Side-chain choices for a nanobody against archaeal Spt4

The starting design is a 123-residue nanobody that sits with its CDR2 alongside a strand of the archaeal transcription elongation factor Spt4, while its CDR3 reaches toward a neighbouring helix. All structures and binding changes here come from computational prediction, with nothing measured at the bench.

Target sequence: MNMGKACRQCRYVLESGDKCPVCGSTAFTTFWRGYVIIIDPEKSDIAKKMGITSRGKYALRLSR

Starting nanobody: DVQLVESGGGLVQPGGSLRLSCAASGFLISRADMGWFRQAPGKEREFIGAIISDEVTLFYAISEKGRFTISRDNSKNTLYLQMNSLRPEDTAVYYCAKILTLDVDYSYKYDYWGQGTLVTVSS

Structure prediction before any mutation:
Amino acid sequence: MNMGKACRQCRYVLESGDKCPVCGSTAFTTFWRGYVIIIDPEKSDIAKKMGITSRGKYALRLSR
Amino acid sequence: DVQLVESGGGLVQPGGSLRLSCAASGFLISRADMGWFRQAPGKEREFIGAIISDEVTLFYAISEKGRFTISRDNSKNTLYLQMNSLRPEDTAVYYCAKILTLDVDYSYKYDYWGQGTLVTVSS
Repeated sequence: MNMGKACRQCRYVLESGDKCPVCGSTAFTTFWRGYVIIIDPEKSDIAKKMGITSRGKYALRLSR
Repeated sequence: DVQLVESGGGLVQPGGSLRLSCAASGFLISRADMGWFRQAPGKEREFIGAIISDEVTLFYAISEKGRFTISRDNSKNTLYLQMNSLRPEDTAVYYCAKILTLDVDYSYKYDYWGQGTLVTVSS
């Protein structure tokens, strides 16, 4: 099962595509651990601390 | 007066599914950060993930990306852990917990936890 790849710049996780929809980077890794799901960044204090402004899945730790 | 009671554990075949429940009393889970942990024999307790009281933030710390899903039913004051595609290494006692602090680097402190429910995954 594909769990997606994480953007090395902003940690956004996507399952397919060549360009991060959040920051435009093309640098990804499949080696990441843990994630946070942000349903509404306006209501999430965690999203504010992480600088996340778009809903989505974000990797917590990049391991490679 | 705070109690957490886990249930739903048992013996399951590899590839199977289980849903664990955590019935809370003495506080409202809708106003708390709640998490799941597990401890395999001979190992340290491992943080699985959490659902934050803001209802818009969920953490998953383990590398089993997407196999486990945390949810809750505030009307029943009950937290759930849905576990799919189970493997023998998922064998552990599973605990729910009321989390005192949780940060973006998933450092955490817990307030209370239950007695646990045993999950055994073997053929």

Residues are numbered sequentially along each chain, without an antibody numbering scheme. The binder's Val56, Leu58 and Tyr60 form backbone hydrogen bonds with the target's Ile39, Ile37 and Tyr35, respectively, like adjacent strands in a sheet. Between them, binder Thr57 and Phe59 face a largely hydrophobic patch around target Ile46, joined by Val104 and Tyr106 of CDR3.

Round 1 tries F59Y in CDR2, where Phe59 rests against the target's Val36, Ile46 and Leu60. Predicted binding is sharply reduced. The variant cannot be placed on the target reliably, so its contacts are unknown, but a hydroxyl is probably hard to accommodate among these nonpolar side chains.

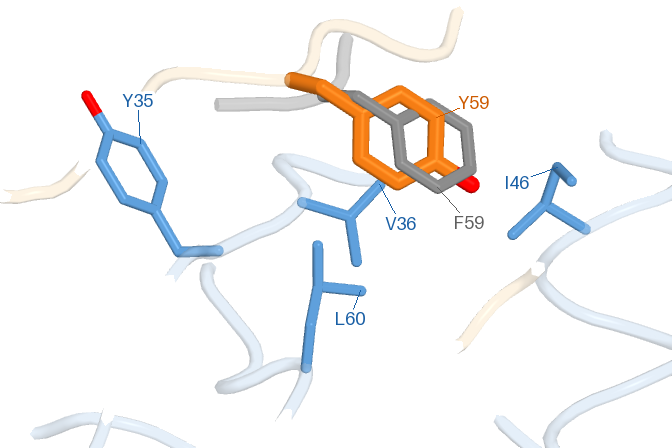
F59Y is shown with the old side chain in gray, the new one in orange, and target Tyr35, Val36, Ile46 and Leu60 in blue. Throughout, dashed lines are the polar contacts of just the one model drawn; the discussion ignores those that don't recur across predictions.

Round 2 makes V56L. Besides its backbone bond, Val56 nestles against target Ile39, Asp40, Lys43 and Ser44. The variant comes out far behind the start in the prediction. No dependable binding arrangement emerges, though leucine's longer reach may be a poor match for a site that holds a compact valine.

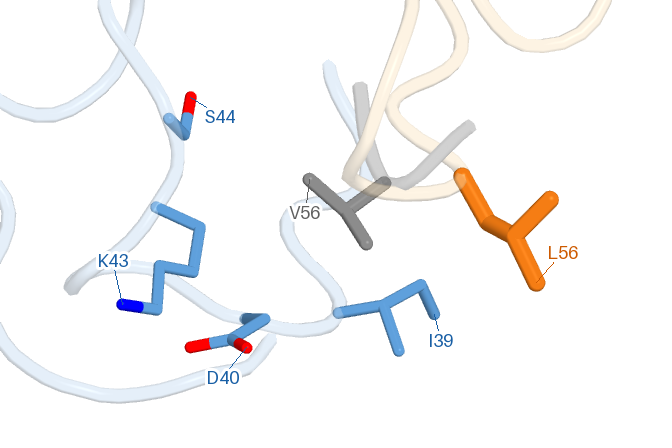
V56L beside target Ile39, Asp40, Lys43 and Ser44.

Round 3 uses F59W to replace the ring lying on target Val36, Ile46 and Leu60. This is a poorer predicted binder than the start. Its placement is uncertain, but since tryptophan is still aromatic and mostly nonpolar, size or shape is the likely difficulty.

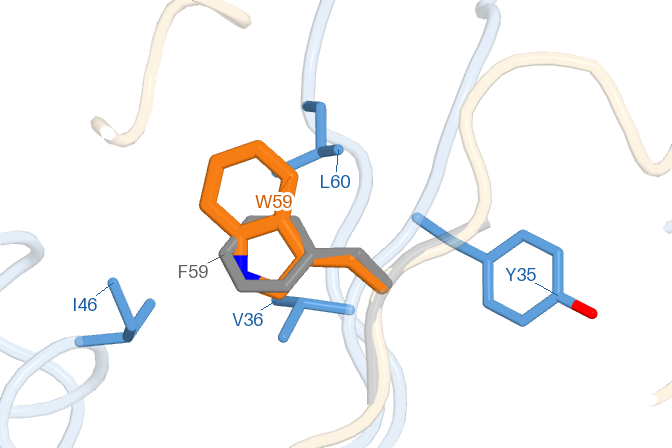
F59W with target Tyr35, Val36, Ile46 and Leu60.

Round 4 introduces T57D in CDR2. Thr57 hydrogen-bonds to target Ser44 and leans on target Ile46. The mutation is predicted to diminish binding greatly. There is no trustworthy complex to inspect, but threonine offers both a hydroxyl and a methyl, and aspartate plausibly forces a charge against a hydrophobic surface.

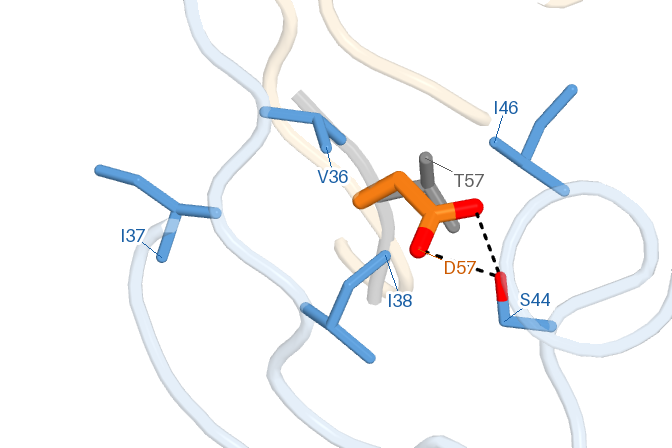
T57D among target Val36, Ile37, Ile38, Ser44 and Ile46.

Round 5 tests E55G, at a CDR2 glutamate that only grazes target Ile39. Predicted binding is improved, and this variant becomes the current lead. Gly55 has just as little contact, but binder Leu58 now settles against target Ile39. Glycine can adopt backbone angles that strain other residues, so it may let the loop turn more comfortably into the paired strand.

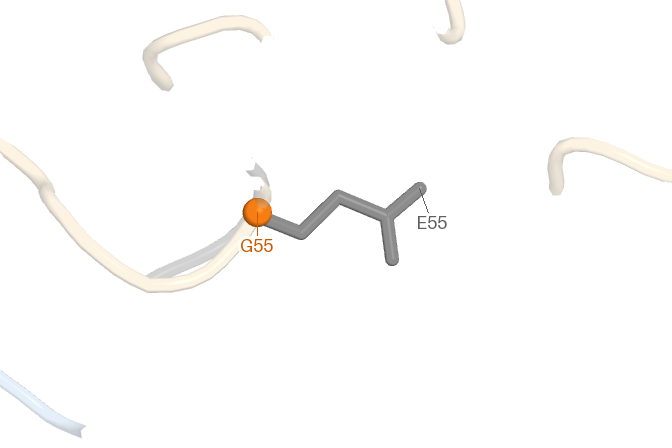
E55G, with no target residue near enough to be drawn.

Round 6 makes Y106L in CDR3. In the current lead, Tyr106 lies against target Gly34 and Leu60. The variant is predicted to bind better, so Y106L is carried forward with E55G. Leu106 keeps the contact with target Leu60, while elsewhere binder Arg67 picks up target Met1 and binder Thr57 eases off target Ile38. A smaller aliphatic side chain may suit this nonpolar spot better than a phenol ring.

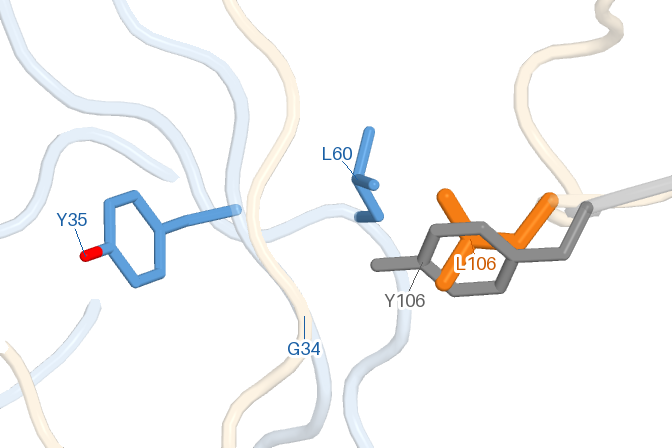
Y106L next to target Gly34, Tyr35 and Leu60.

Round 7 combines L58V and D103G. Leu58 pairs its backbone with target Ile37 and touches target Ile39, and Asp103 in CDR3 forms a salt bridge with Lys49 on the target's helix. The pair comes out behind the current lead in the prediction. Val58 preserves the backbone bond, but the Ile39 contact and the salt bridge disappear, and binder Arg67 leaves target Met1. Either mutation could be responsible.

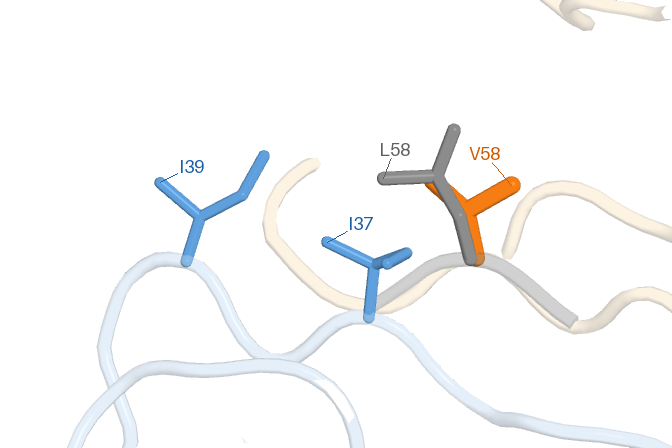
L58V with target Ile37 and Ile39.

Round 8 pairs V56L with D103R, changing the valine held by target Ile39, Asp40, Lys43 and Ser44 and the aspartate bridged to target Lys49. The result is a far poorer predicted binder. Leu56 keeps its backbone bond but loses target Ser44, Arg103 finds no lasting partner, and binder Leu58 slips off target Ile39. A misfitting leucine and a positive charge near a lysine could both contribute.

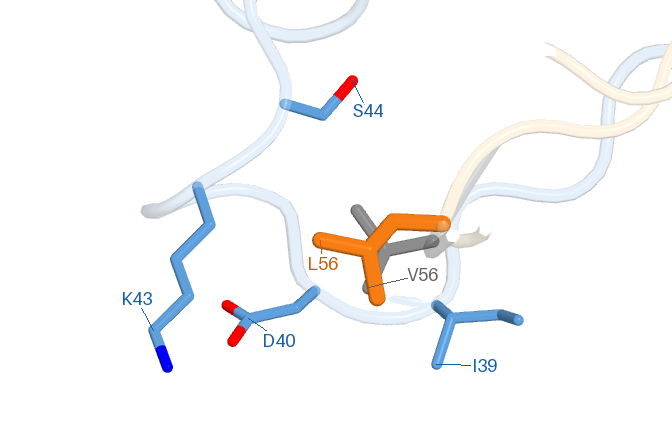
V56L against target Ile39, Asp40, Lys43 and Ser44.

Round 9 tries T101K, at a CDR3 threonine with no consistent target contact. Predicted binding is essentially unchanged, and the current lead stays. Lys101 does not engage the target either, which probably explains why the extra length and charge matter so little.

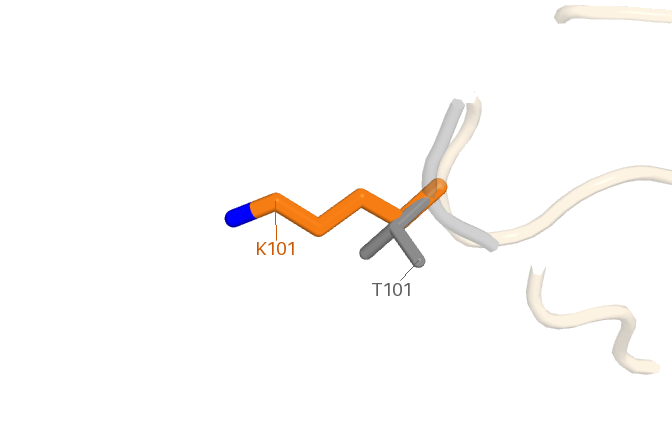
T101K, with no target residue within drawing range.

Round 10 puts V56L together with D103S, again altering the valine beside target Ser44 and the partner of target Lys49. Predicted binding is greatly reduced. Leu56 loses target Asp40 and Ser44, and Ser103 makes no steady contact. Binder Ile52 gains target Ile46, while binder Arg67 loses target Met1. Round 2 makes leucine a likely culprit, although the cost of the missing salt bridge cannot be separated out.

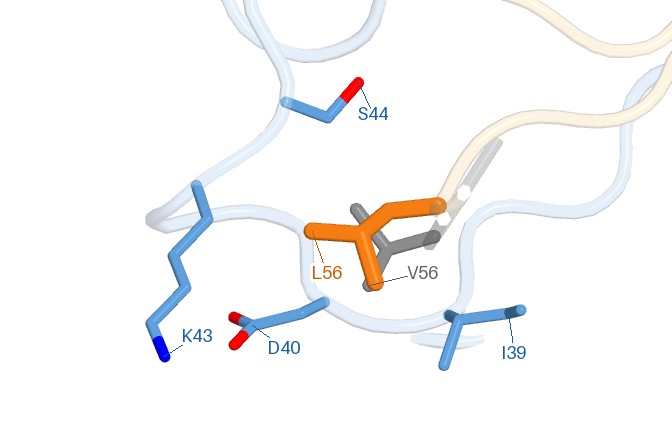
V56L and the surrounding target Ile39, Asp40, Lys43 and Ser44.

Round 11 makes V56N, placing a polar side chain of similar size where valine meets target Ile39, Asp40, Lys43 and Ser44. It is predicted to bind much worse. Asn56 retains the backbone bond but gives up target Lys43 and Ser44, and binder Leu58 and Arg67 lose target Ile39 and Met1, respectively. Taken with leucine, this suggests that the site prefers a short, nonpolar, beta-branched residue, a type that also favors strand geometry.

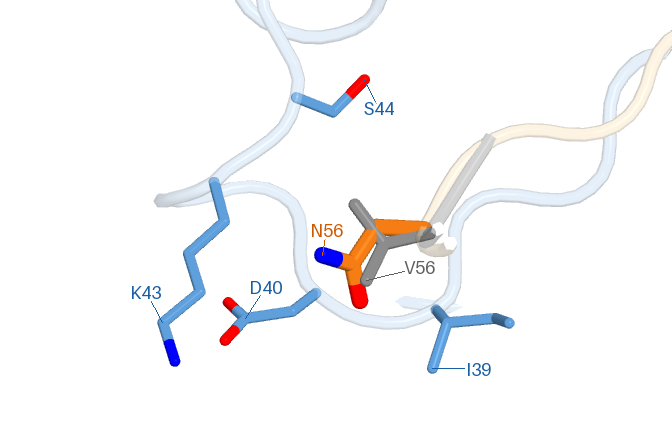
V56N near target Ile39, Asp40, Lys43 and Ser44.

Round 12 tests G55R, at the glycine that just brushes target Ile39. The variant falls far behind in the prediction. Arg55 also hardly meets the target, and the loss of binder Arg67's contact with target Met1 seems too small an explanation. With both glutamate and arginine trailing glycine, backbone freedom looks more relevant than the sign of the charge.

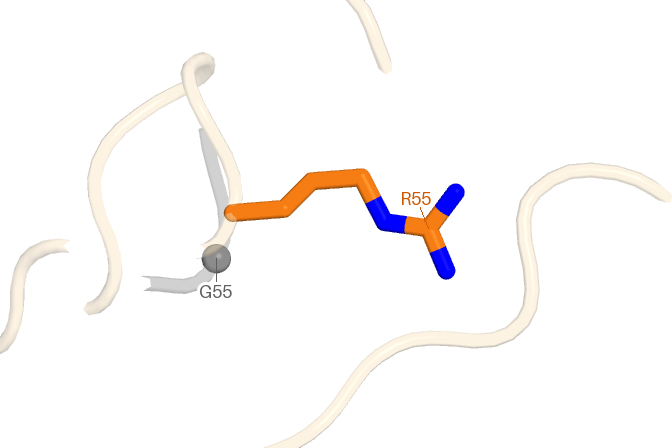
G55R, with no target residue close enough to appear.

Round 13 introduces L58I, at the leucine that bonds through its backbone to target Ile37 and rests on target Ile39. Predicted binding is about the same, so the current lead keeps leucine. Ile58 holds the backbone bond without the Ile39 contact, and binder Arg67 parts from target Met1. Apparently neither lost contact is essential.

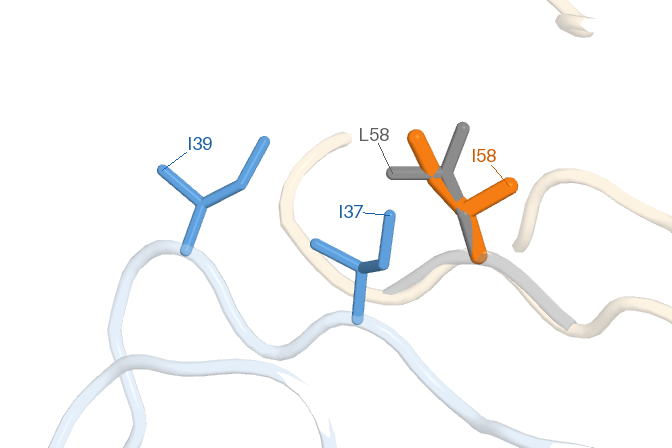
L58I alongside target Ile37 and Ile39.

Round 14 makes F59E, at the ring covering target Val36, Ile46 and Leu60. This is predicted to diminish binding severely. The model settles on no reliable complex, but exchanging a hydrophobic ring for a carboxylate would be expected to sacrifice packing and bury a charge.

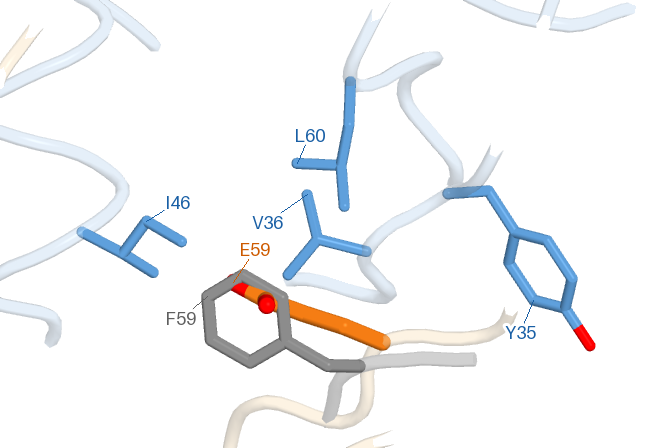
F59E facing target Tyr35, Val36, Ile46 and Leu60.

Round 15 combines T101K and Y110V, at CDR3 positions that both lack a steady hold on the target. The variant comes out ahead in the prediction, and both mutations join the current lead. Neither new side chain engages the target, so contacts do not explain the gain. Since T101K alone is neutral, Y110V or the combination may be influencing the shape of CDR3.

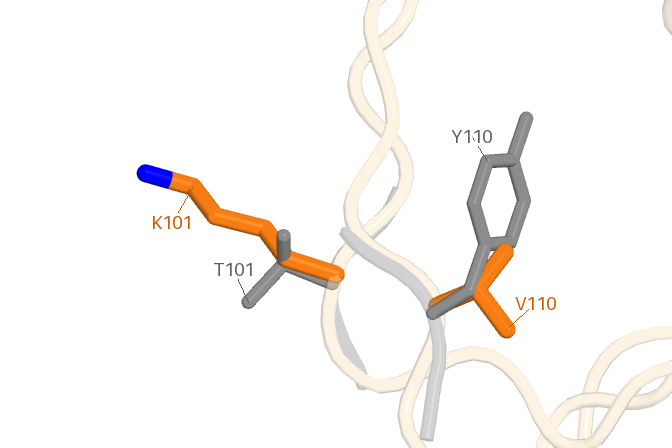
T101K and Y110V, with no target residue near enough to show.

Round 16 tries L58A, trimming the side chain that lies on target Ile39. Predicted binding is reduced. Ala58 still bonds to the backbone of target Ile37 but no longer reaches Ile39. Isoleucine loses that contact without penalty, so alanine's smaller bulk or weaker preference for strands is the likelier cause.

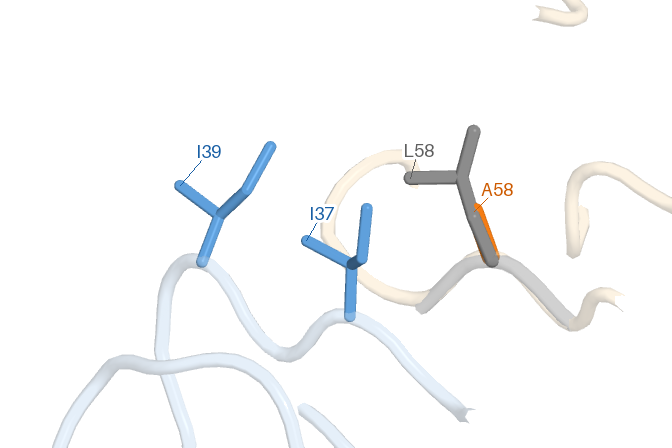
L58A opposite target Ile37 and Ile39.

Round 17 makes V104I in CDR3, where valine touches Ile46 and Met50 on the target's helix. The variant is about level with the current lead in the prediction and is not kept. Ile104 meets the same residues, suggesting room for an extra carbon but no reward for it.

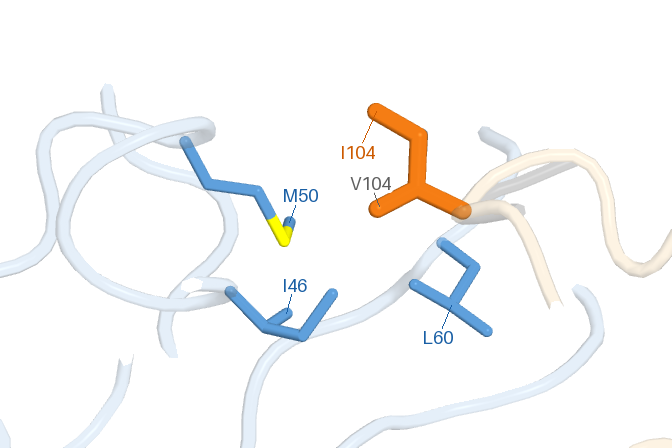
V104I with target Ile46, Met50 and Leu60.

Round 18 pairs D54N with T57A in CDR2. Asp54 skims target Lys43, Ser44 and Asp45, while Thr57 hydrogen-bonds to target Ser44 and contacts target Ile38 and Ile46. The variant is predicted to bind far worse. Asn54 has no stable contact, and Ala57 only brushes the target, without the hydrogen bond. The neighbours shift too: binder Val56 gains a backbone bond to target Asp40 but loses packing against Ile39 and Lys43, and binder Leu58 trades target Ile39 for Ile37. Either mutation could be unsettling the strand.

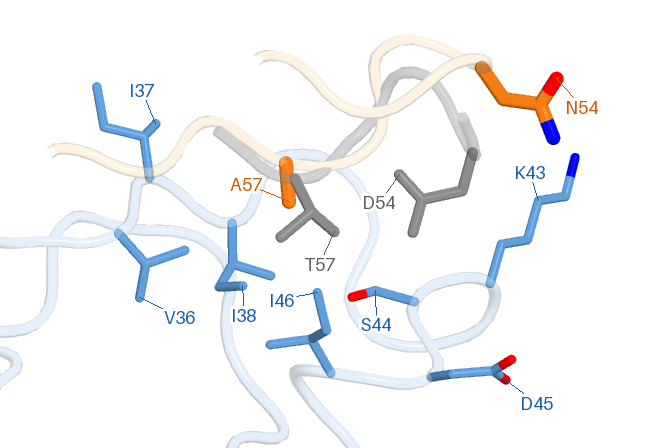
T57A and D54N with target Val36, Ile37, Ile38, Lys43, Ser44, Asp45 and Ile46.

Round 19 tests D54S alone, at the aspartate lightly touching target Lys43, Ser44 and Asp45. It is a much poorer predicted binder. Ser54 has no lasting target contact, binder Val56 and Leu58 lose their packing against target Ile39, and binder Tyr60 loses target Ile37. Aspartate may brace the CDR2 turn or complement nearby target Lys43, either of which could help seat the strand.

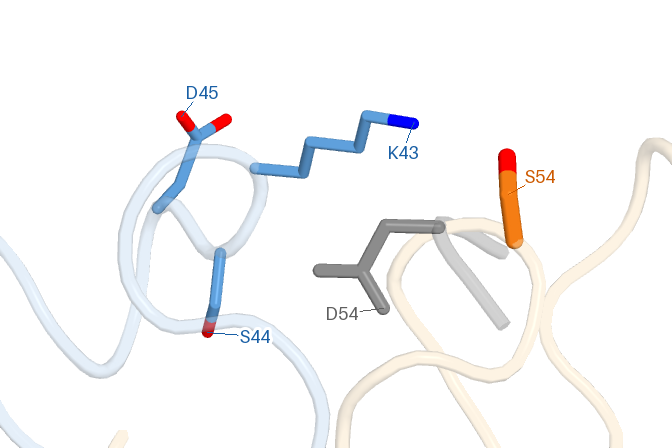
D54S near target Lys43, Ser44 and Asp45.

The best design of the series is the lead from round 15, carrying E55G, T101K, Y106L and Y110V. It is predicted to bind far better than the start, and its interface is modelled with confidence.

Final nanobody: DVQLVESGGGLVQPGGSLRLSCAASGFLISRADMGWFRQAPGKEREFIGAIISDGVTLFYAISEKGRFTISRDNSKNTLYLQMNSLRPEDTAVYYCAKILKLDVDLSYKVDYWGQGTLVTVSS

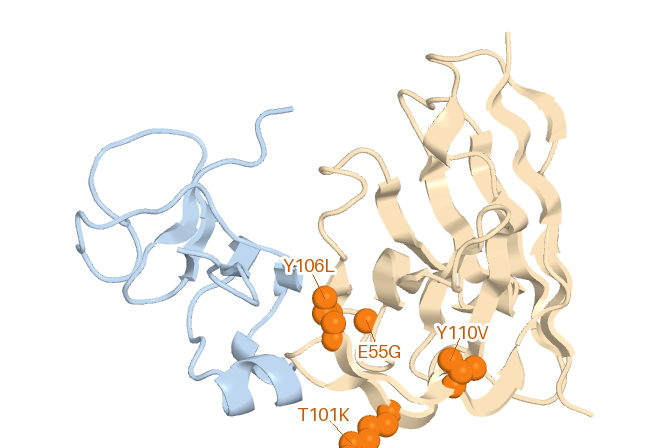
The whole final complex, with the target in pale blue, the binder in pale orange and the side chains that differ from the start as orange spheres.

Against Spt4, the predictions favor a binder whose positions 56, 58 and 60 pair backbone to backbone with the target from Tyr35 to Ile39. Along that binder strand they prefer a compact valine at 56, a threonine at 57 to serve both target Ser44 and Ile46, leucine or isoleucine at 58, and phenylalanine at 59 for the patch of target Val36, Ile46 and Leu60. Just before the strand, binder Asp54 and Gly55 matter much more than their light contacts suggest.

In CDR3, the predictions favor valine or isoleucine at 104 against the target's helix and leucine at 106 against target Leu60, with Lys101 and Val110 together helping away from the contact surface. Binder Asp103 is worth keeping opposite target Lys49, although no variant isolates its contribution. The changes to avoid on this computed evidence are larger or more polar residues at 56 and 59, aspartate at 57, alanine at 58, serine at 54 and long charged side chains at 55.